Target, an HPt domain-containing protein from Vibrio: MIDLTHFWNAADHDPVLAQQLAEMYIDTVQQTAAQVDDALNNDDRHMICELVHRLKGSTAILGFSQQQSTLDELYQYSKSATMIELTSMPHDIQTLLSPILDRLRREFTE

Starting design, a 70-residue minibinder: LREKFEKLTPEKREKFFELLAKVAKASGIKEGFAEFIAYLETGSMEGFSEEHREFFENLAYLIIDRFLKE

Computed backbone of the complex, before any changes:
Amino acid sequence: MIDLTHFWNAADHDPVLAQQLAEMYIDTVQQTAAQVDDALNNDDRHMICELVHRLKGSTAILGFSQQQSTLDELYQYSKSATMIELTSMPHDIQTLLSPILDRLRREFTE
Amino acid sequence: LREKFEKLTPEKREKFFELLAKVAKASGIKEGFAEFIAYLETGSMEGFSEEHREFFENLAYLIIDRFLKE
């Protein structure tokens, strides 16, 4: 299960801020996956690496350290893997982070 | 990032900075905020450490799109 202890700390234990951050993170993950897909279509490795690096940082700020560690692995992979191997990256990002998104939606948006 | 910031109205810039500061404080970050503000307003990296830059850039990318929406 996704532990929200560190997420609440990042939100300063403020329910209004927690809801804002949850909504922003959900949007960010969805937009990032779409942007990685666009970057793949353009053969733009630099953009893929940058997008994954940003997502790793955002995930770390909100306290999801296990997923942040896996995103770091995906970031390192994005630097060297072939563009064909990176085709699954948008799906891998969403699969990795969907438990966080589901927990945040349940807790803060419904 | 600076391109998105430049599209914000002065009121939205203020709210953006308020949220940025609140999350940074909650995260235990005590330095780098003023340097990040200067970077967004002028493009200058003077006095801005790489570690503080990464934190504030990543936080800004997380929150800024909400303020671009009307």
């Amino acid at each position: 299960m996704i532990d929200l202890t560190h997420f609440w700390n990042a939100a300063d234990h403020d329910p209004v801020l927690a809801q804002q951050l949850a909504e922003m993170y959900i949007d960010t993950v969805q937009q990032t996956a779409a942007q990685v897909d666009d970057a793949l279509n353009n053969d733009d490795r630099h953009m893929i690496c940058e997008l994954v690096h940003r997502l790793k940082g955002s995930t770390a700020i909100l306290g999801f350290s296990q997923q942040q560690s896996t995103l770091d692995e995906l970031y390192q992979y994005s630097k060297s893997a072939t563009m064909i191997e990176l085709t699954s990256m948008p799906h891998d990002i969403q699969t990795l982070l969907s438990p966080i998104l589901d927990r945040l939606r349940r807790e803060f948006t419904e | 990032l600076r391109e998105k910031f430049e599209k914000l109205t002065p009121e939205k810039r203020e709210k953006f900075f308020e949220l940025l500061a609140k999350v940074a404080k909650a995260s235990g970050i005590k330095e780098g905020f003023a340097e990040f503000i200067a970077y967004l307003e002028t493009g200058s990296m003077e006095g801005f450490s790489e570690e503080h830059r990464e934190f504030f850039e990543n936080l800004a990318y997380l929150i800024i799109d909400r303020f671009l929406k009307e």

The site on the target is mostly helical. It includes a hydrophobic patch (Leu17, Leu21, Met24, Tyr25, Ile61, Leu62), acidic residues on a loop (Asp12, Asp14) and a helix (Glu23, Asp27), and the basic Arg54. The binder faces it mainly with helices 2 and 4.

Every structure and outcome here is computed, and none has been tested at the bench. Each mutant is built on and compared with the template, meaning the best design so far. Edits always refer to the binder.

What does L59M + K69R do to the starting design?

Prediction: The mutant ranks lower. On helix 4, Met59 touches the target's Ile61 as leucine did, and Arg69 keeps lysine's salt bridge to the target's Asp27. However, binder residues 58, 61 and 62 lose hydrogen bonds, which may explain the drop.

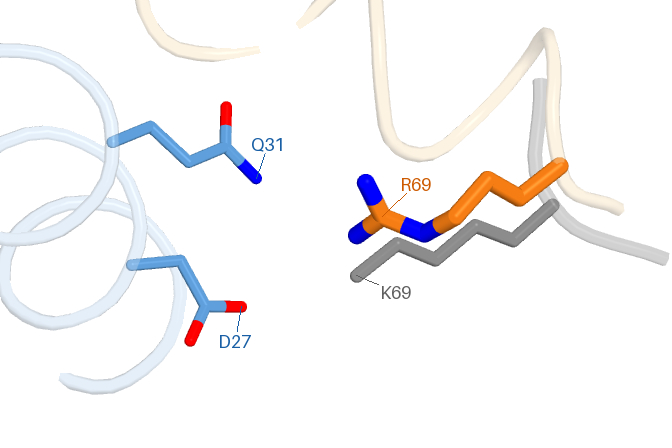
K69R beside the target's Asp27 and Gln31, with the old side chain in gray, the new one in orange and target residues in blue. Here and below, any dashes link polar atoms that lie close in one sampled model; only those that persist from model to model count as bonds in the text.

How does E54D + L62I fare?

Prediction: The calculation disfavors it. The binder's Leu62 sits on the hydrophobic patch, and isoleucine, which branches closer to the backbone, keeps most of its contacts but misses the target's Tyr25. The shorter Asp54 also loses a faint contact with the target's His53.

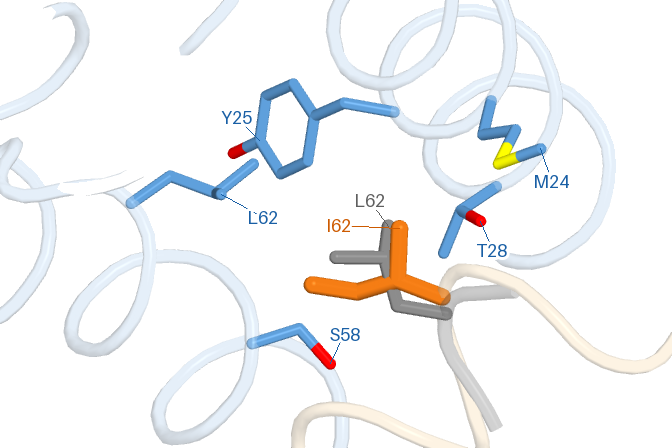
L62I with the target's Met24, Tyr25, Thr28, Ser58 and Leu62.

What about N58S + R66Y?

Prediction: This pair is favored and becomes the template. Arg66 formed salt bridges with the target's Glu23 and Asp27. Tyr66 instead lies against both and Met24, hydrogen bonding to Glu23, so a broad ring may suit this spot better than a flexible charge. The binder's new Ser58 stays on the target's Gly57 but loses a backbone hydrogen bond. Either edit could be responsible.

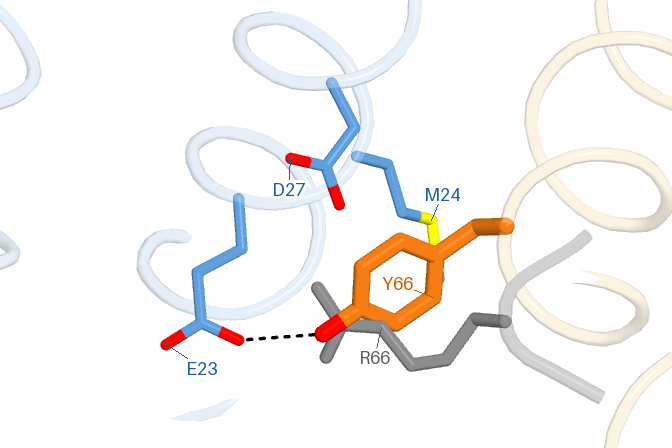
R66Y with the target's Glu23, Met24 and Asp27.

Where does Y66H + K69R land?

Prediction: It ranks higher, and both edits carry forward. His66 stays on the target's Met24 and trades the hydrogen bond to Glu23 for one to Asp27. Arg69 keeps the Asp27 salt bridge and now reaches the target's Gln31 too. K69R was also in the first, lower-ranked mutant, so the surrounding sequence appears to matter.

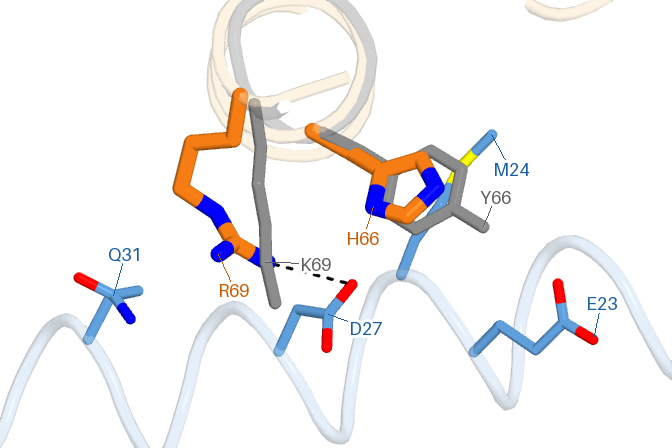
Y66H + K69R with the target's Glu23, Met24, Asp27 and Gln31.

What happens with E54Q + L62Y?

Prediction: The ranking falls sharply. Gln54 has no lasting contact. Where leucine rested on the target's Met24 and Thr28, Tyr62 spreads across the patch and hydrogen bonds to the backbone of Leu21 and Tyr25. Meanwhile, the binder's Val23 leaves the target's Leu17 and His66 loses its hydrogen bond, suggesting that the ring displaces other parts of the interface.

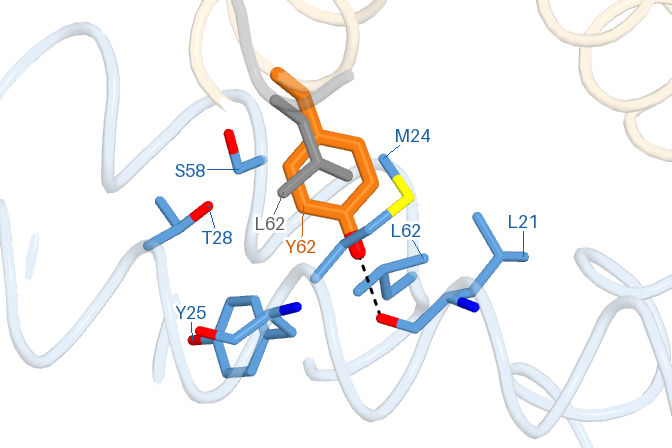
L62Y with the target's Leu21, Met24, Tyr25, Thr28, Ser58 and Leu62.

And L62F + R69G?

Prediction: This mutant is disfavored. Phe62 covers much the same surface as tyrosine, with the same losses at the binder's Val23 and His66. Glycine, having no side chain, also gives up Arg69's hold on the target's Asp27 and Gln31.

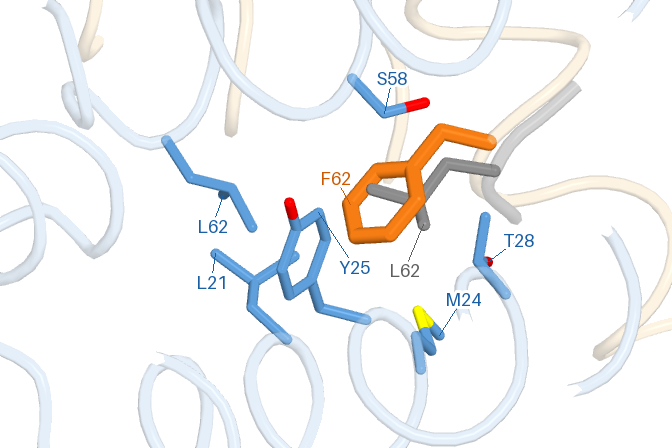
L62F with the target's Leu21, Met24, Tyr25, Thr28, Ser58 and Leu62.

How does K4Y + I63M compare?

Prediction: It ranks far below the template. Tyr4, on helix 1, removes a positive charge near the target's Arg54 but makes no stable contact, while Met63 touches the target's Met24 as isoleucine did. The binder's Leu62 shifts off Thr28 and Arg69 off Gln31, though the contacts do not clearly explain so large a drop.

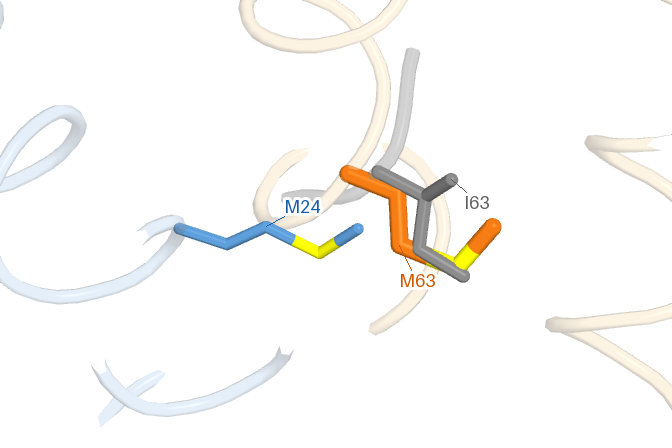
I63M with the target's Met24.

What comes of E54R + L62D?

Prediction: The calculation strongly disfavors it and cannot place the binder with confidence. Asp62 would put a charge against the hydrophobic patch, where shedding water is costly. The charge reversal at binder position 54 may contribute.

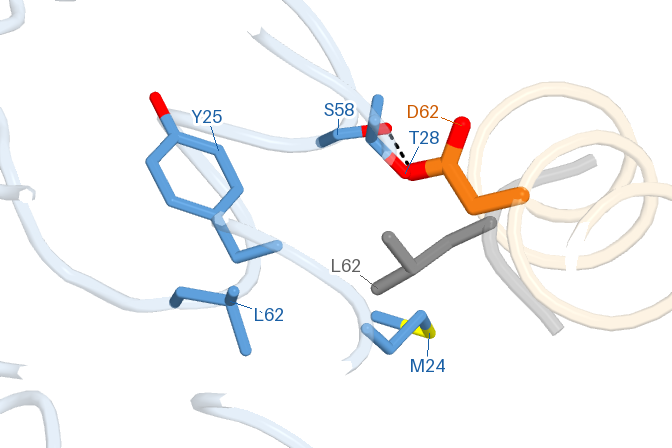
L62D with the target's Met24, Tyr25, Thr28, Ser58 and Leu62.

On helix 2, what does L19Y + A26H do?

Prediction: The mutant ranks much lower. Tyr19 lies against the target's Leu17, Gln20 and Met24, which leucine only grazed, and hydrogen bonds to Gln20. His26 adds hydrogen bonds to the target's Asp12 and Asn9 backbone, where alanine simply touched Asp12. Yet the binder's Val23 loses Leu17 and His66 its hydrogen bond, so the added bulk may unsettle the fit.

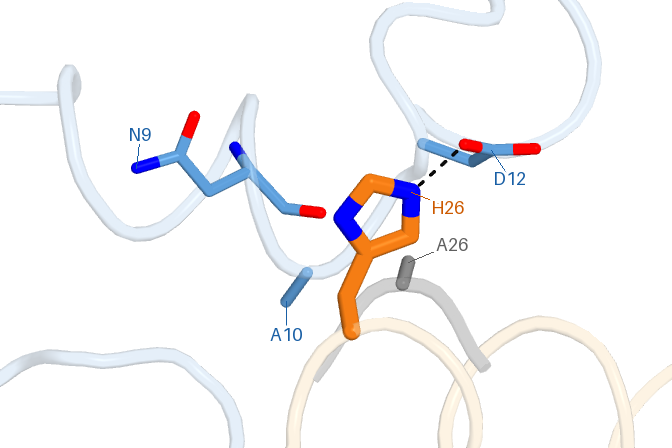
A26H with the target's Asn9, Ala10 and Asp12.

How is L59M + R69I judged?

Prediction: It is heavily disfavored. Met59 again keeps the contact with the target's Ile61, but Ile69 cannot form a salt bridge with Asp27 and only brushes Gln31. Losing that charge pair is a plausible cause, although both mutants carrying L59M rank lower.

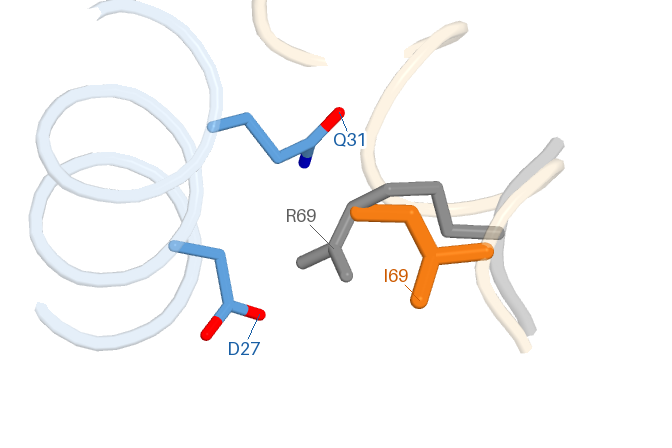
R69I with the target's Asp27 and Gln31.

What is the effect of K22V + Y61D?

Prediction: The ranking goes down. Val22, like the lysine it replaces, hardly meets the target's Leu17. The clearer change is on helix 4, where Tyr61 lay against the target's Arg54 and hydrogen bonded to it. Asp61 has the complementary charge but barely reaches, perhaps because it is too short.

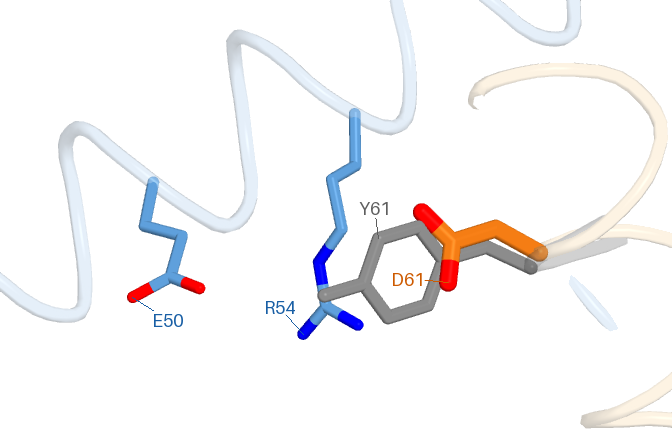
Y61D with the target's Glu50 and Arg54.

Where does A26L + F67T leave the design?

Prediction: Far lower in the ranking. Leu26 touches the target's Asp12 as alanine did, but the binder's Val23 comes away from both Leu17 and Leu21. As with histidine, a larger residue at 26 may prop helix 2 off the surface. Neither residue at 67 holds a contact here, though the swap could affect the binder's own packing.

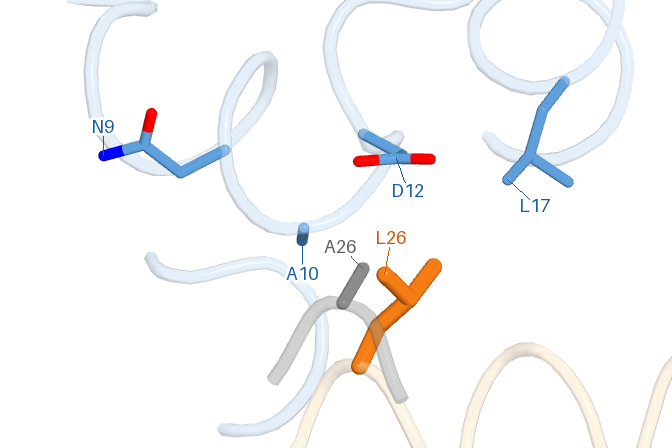
A26L with the target's Asn9, Ala10, Asp12 and Leu17.

What about L19Q + S58A?

Prediction: The calculation puts it far behind the template. Gln19 turns a marginal position into contact with the target's Leu17 and a hydrogen bond to Gln20. Ala58 stays on Gly57 and regains the backbone hydrogen bond to the target's Ser58. Against these gains, the binder's Leu62 loses Thr28 and His66 its bond to Asp27. The size of the drop has no obvious explanation.

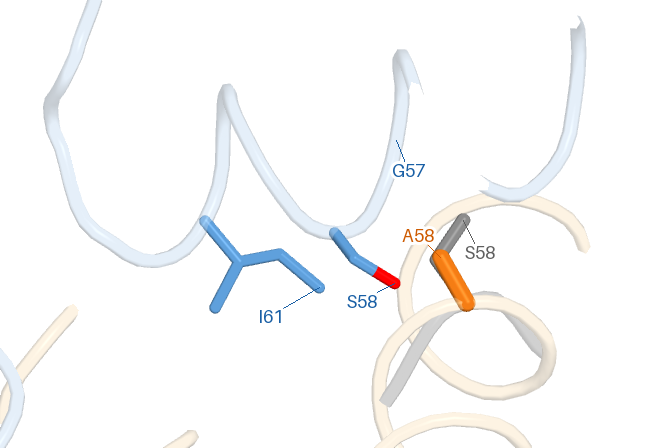
S58A with the target's Gly57, Ser58 and Ile61.

How does V23L + R69S turn out?

Prediction: It is disfavored. Leu23 meets the target's Leu17 and Leu21 just as valine did. Ser69 is uncharged and barely reaches Asp27 and Gln31, making the missing salt bridge the likelier cause.

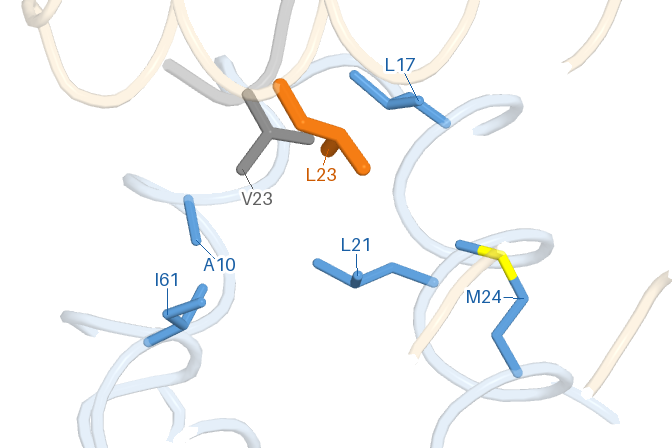
V23L with the target's Ala10, Leu17, Leu21, Met24 and Ile61.

What happens with E54D + L62N?

Prediction: The mutant ranks far lower, with no reliable binding pose. E54D had a milder outcome alongside L62I on the starting design, which points toward Asn62. Even without a charge, a polar group seems a poor substitute for leucine against the target's Met24.

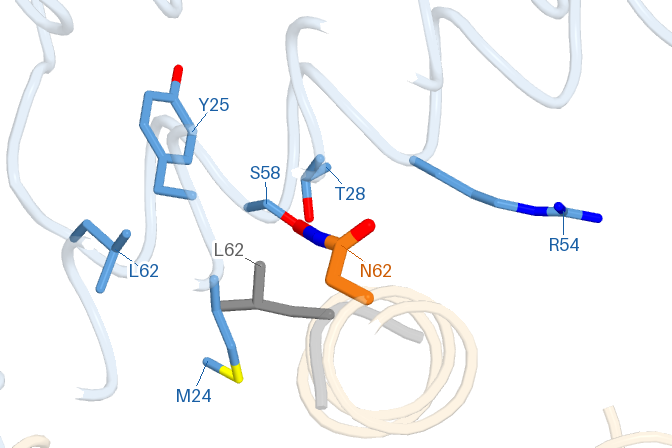
L62N with the target's Met24, Tyr25, Thr28, Arg54, Ser58 and Leu62.

How does K22R + H66Y compare?

Prediction: The calculation favors it, making it the new template. Lys22 was only grazing the target's Leu17, whereas Arg22 rests on it and forms salt bridges with Asp12 and Asp14. Tyr66 gives up histidine's hydrogen bond to Asp27, restoring the one to Glu23 and the broader packing. Since mutants with each ring have come out ahead, tyrosine's own share is uncertain.

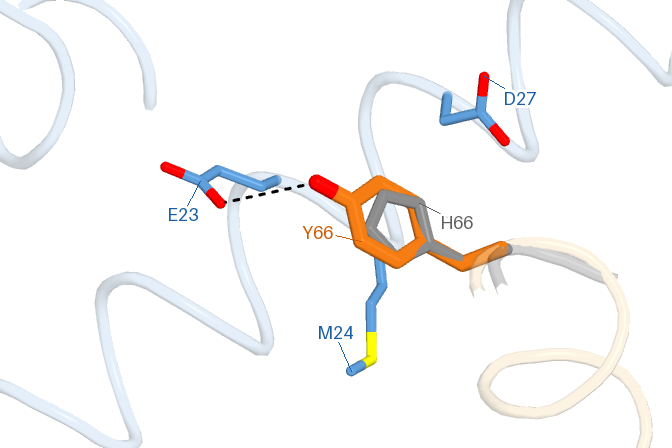
H66Y with the target's Glu23, Met24 and Asp27.

What does S27T + F55Y do?

Prediction: It ranks lower. On helix 2, Thr27 gains a contact with the target's Ala10 that serine lacked. Tyr55 sits on the target's Ile61 like phenylalanine, with no target hydrogen bond for its hydroxyl. The binder's Tyr66 loses its packing against Asp27, and Phe67 a contact it had by now formed with Met24, hinting that helix 4 shifts.

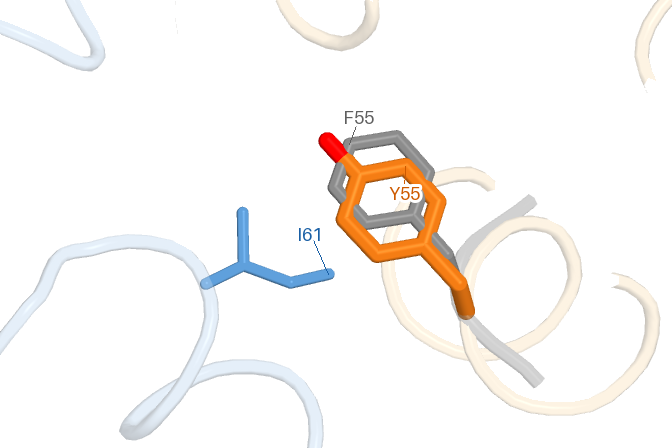
F55Y with the target's Ile61.

The best design overall is the K22R + H66Y mutant, which differs from the start by K22R + N58S + R66Y + K69R. It ranks far higher than the starting design, and its interface is predicted with confidence.

Final design: LREKFEKLTPEKREKFFELLARVAKASGIKEGFAEFIAYLETGSMEGFSEEHREFFESLAYLIIDYFLRE

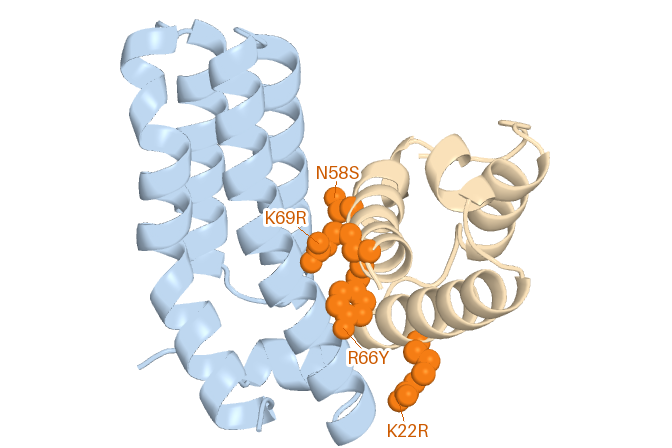
The final complex, with the target in pale blue, the binder in pale orange and side chains that differ from the start as orange spheres.

So what does this target want from a binder? Edits came in pairs, so single-position preferences are inferences. The predictions favor a hydrophobic center, with the binder's Leu62, Ile63 and Phe67 on the target's Met24, Phe55 and Leu59 on Ile61, and Val23 on Leu21. Small residues fit at binder positions 26 and 58, where the final design has alanine and serine.

Around that center, they favor long, positive side chains facing the target's acids: Arg22 for Asp12 and Asp14, and Arg69 for Asp27. Rings that can both pack and hydrogen bond also do well, with Tyr61 on the target's Arg54 and tyrosine or histidine at 66 over Met24.

The calculation argues against replacing the binder's Leu62, especially with a polar or charged residue, and against enlarging Ala26, shortening Tyr61 or removing the charge at 69. It also cautions against judging an edit by its new contacts alone, since several mutants gain hydrogen bonds locally, lose contacts elsewhere and rank far lower.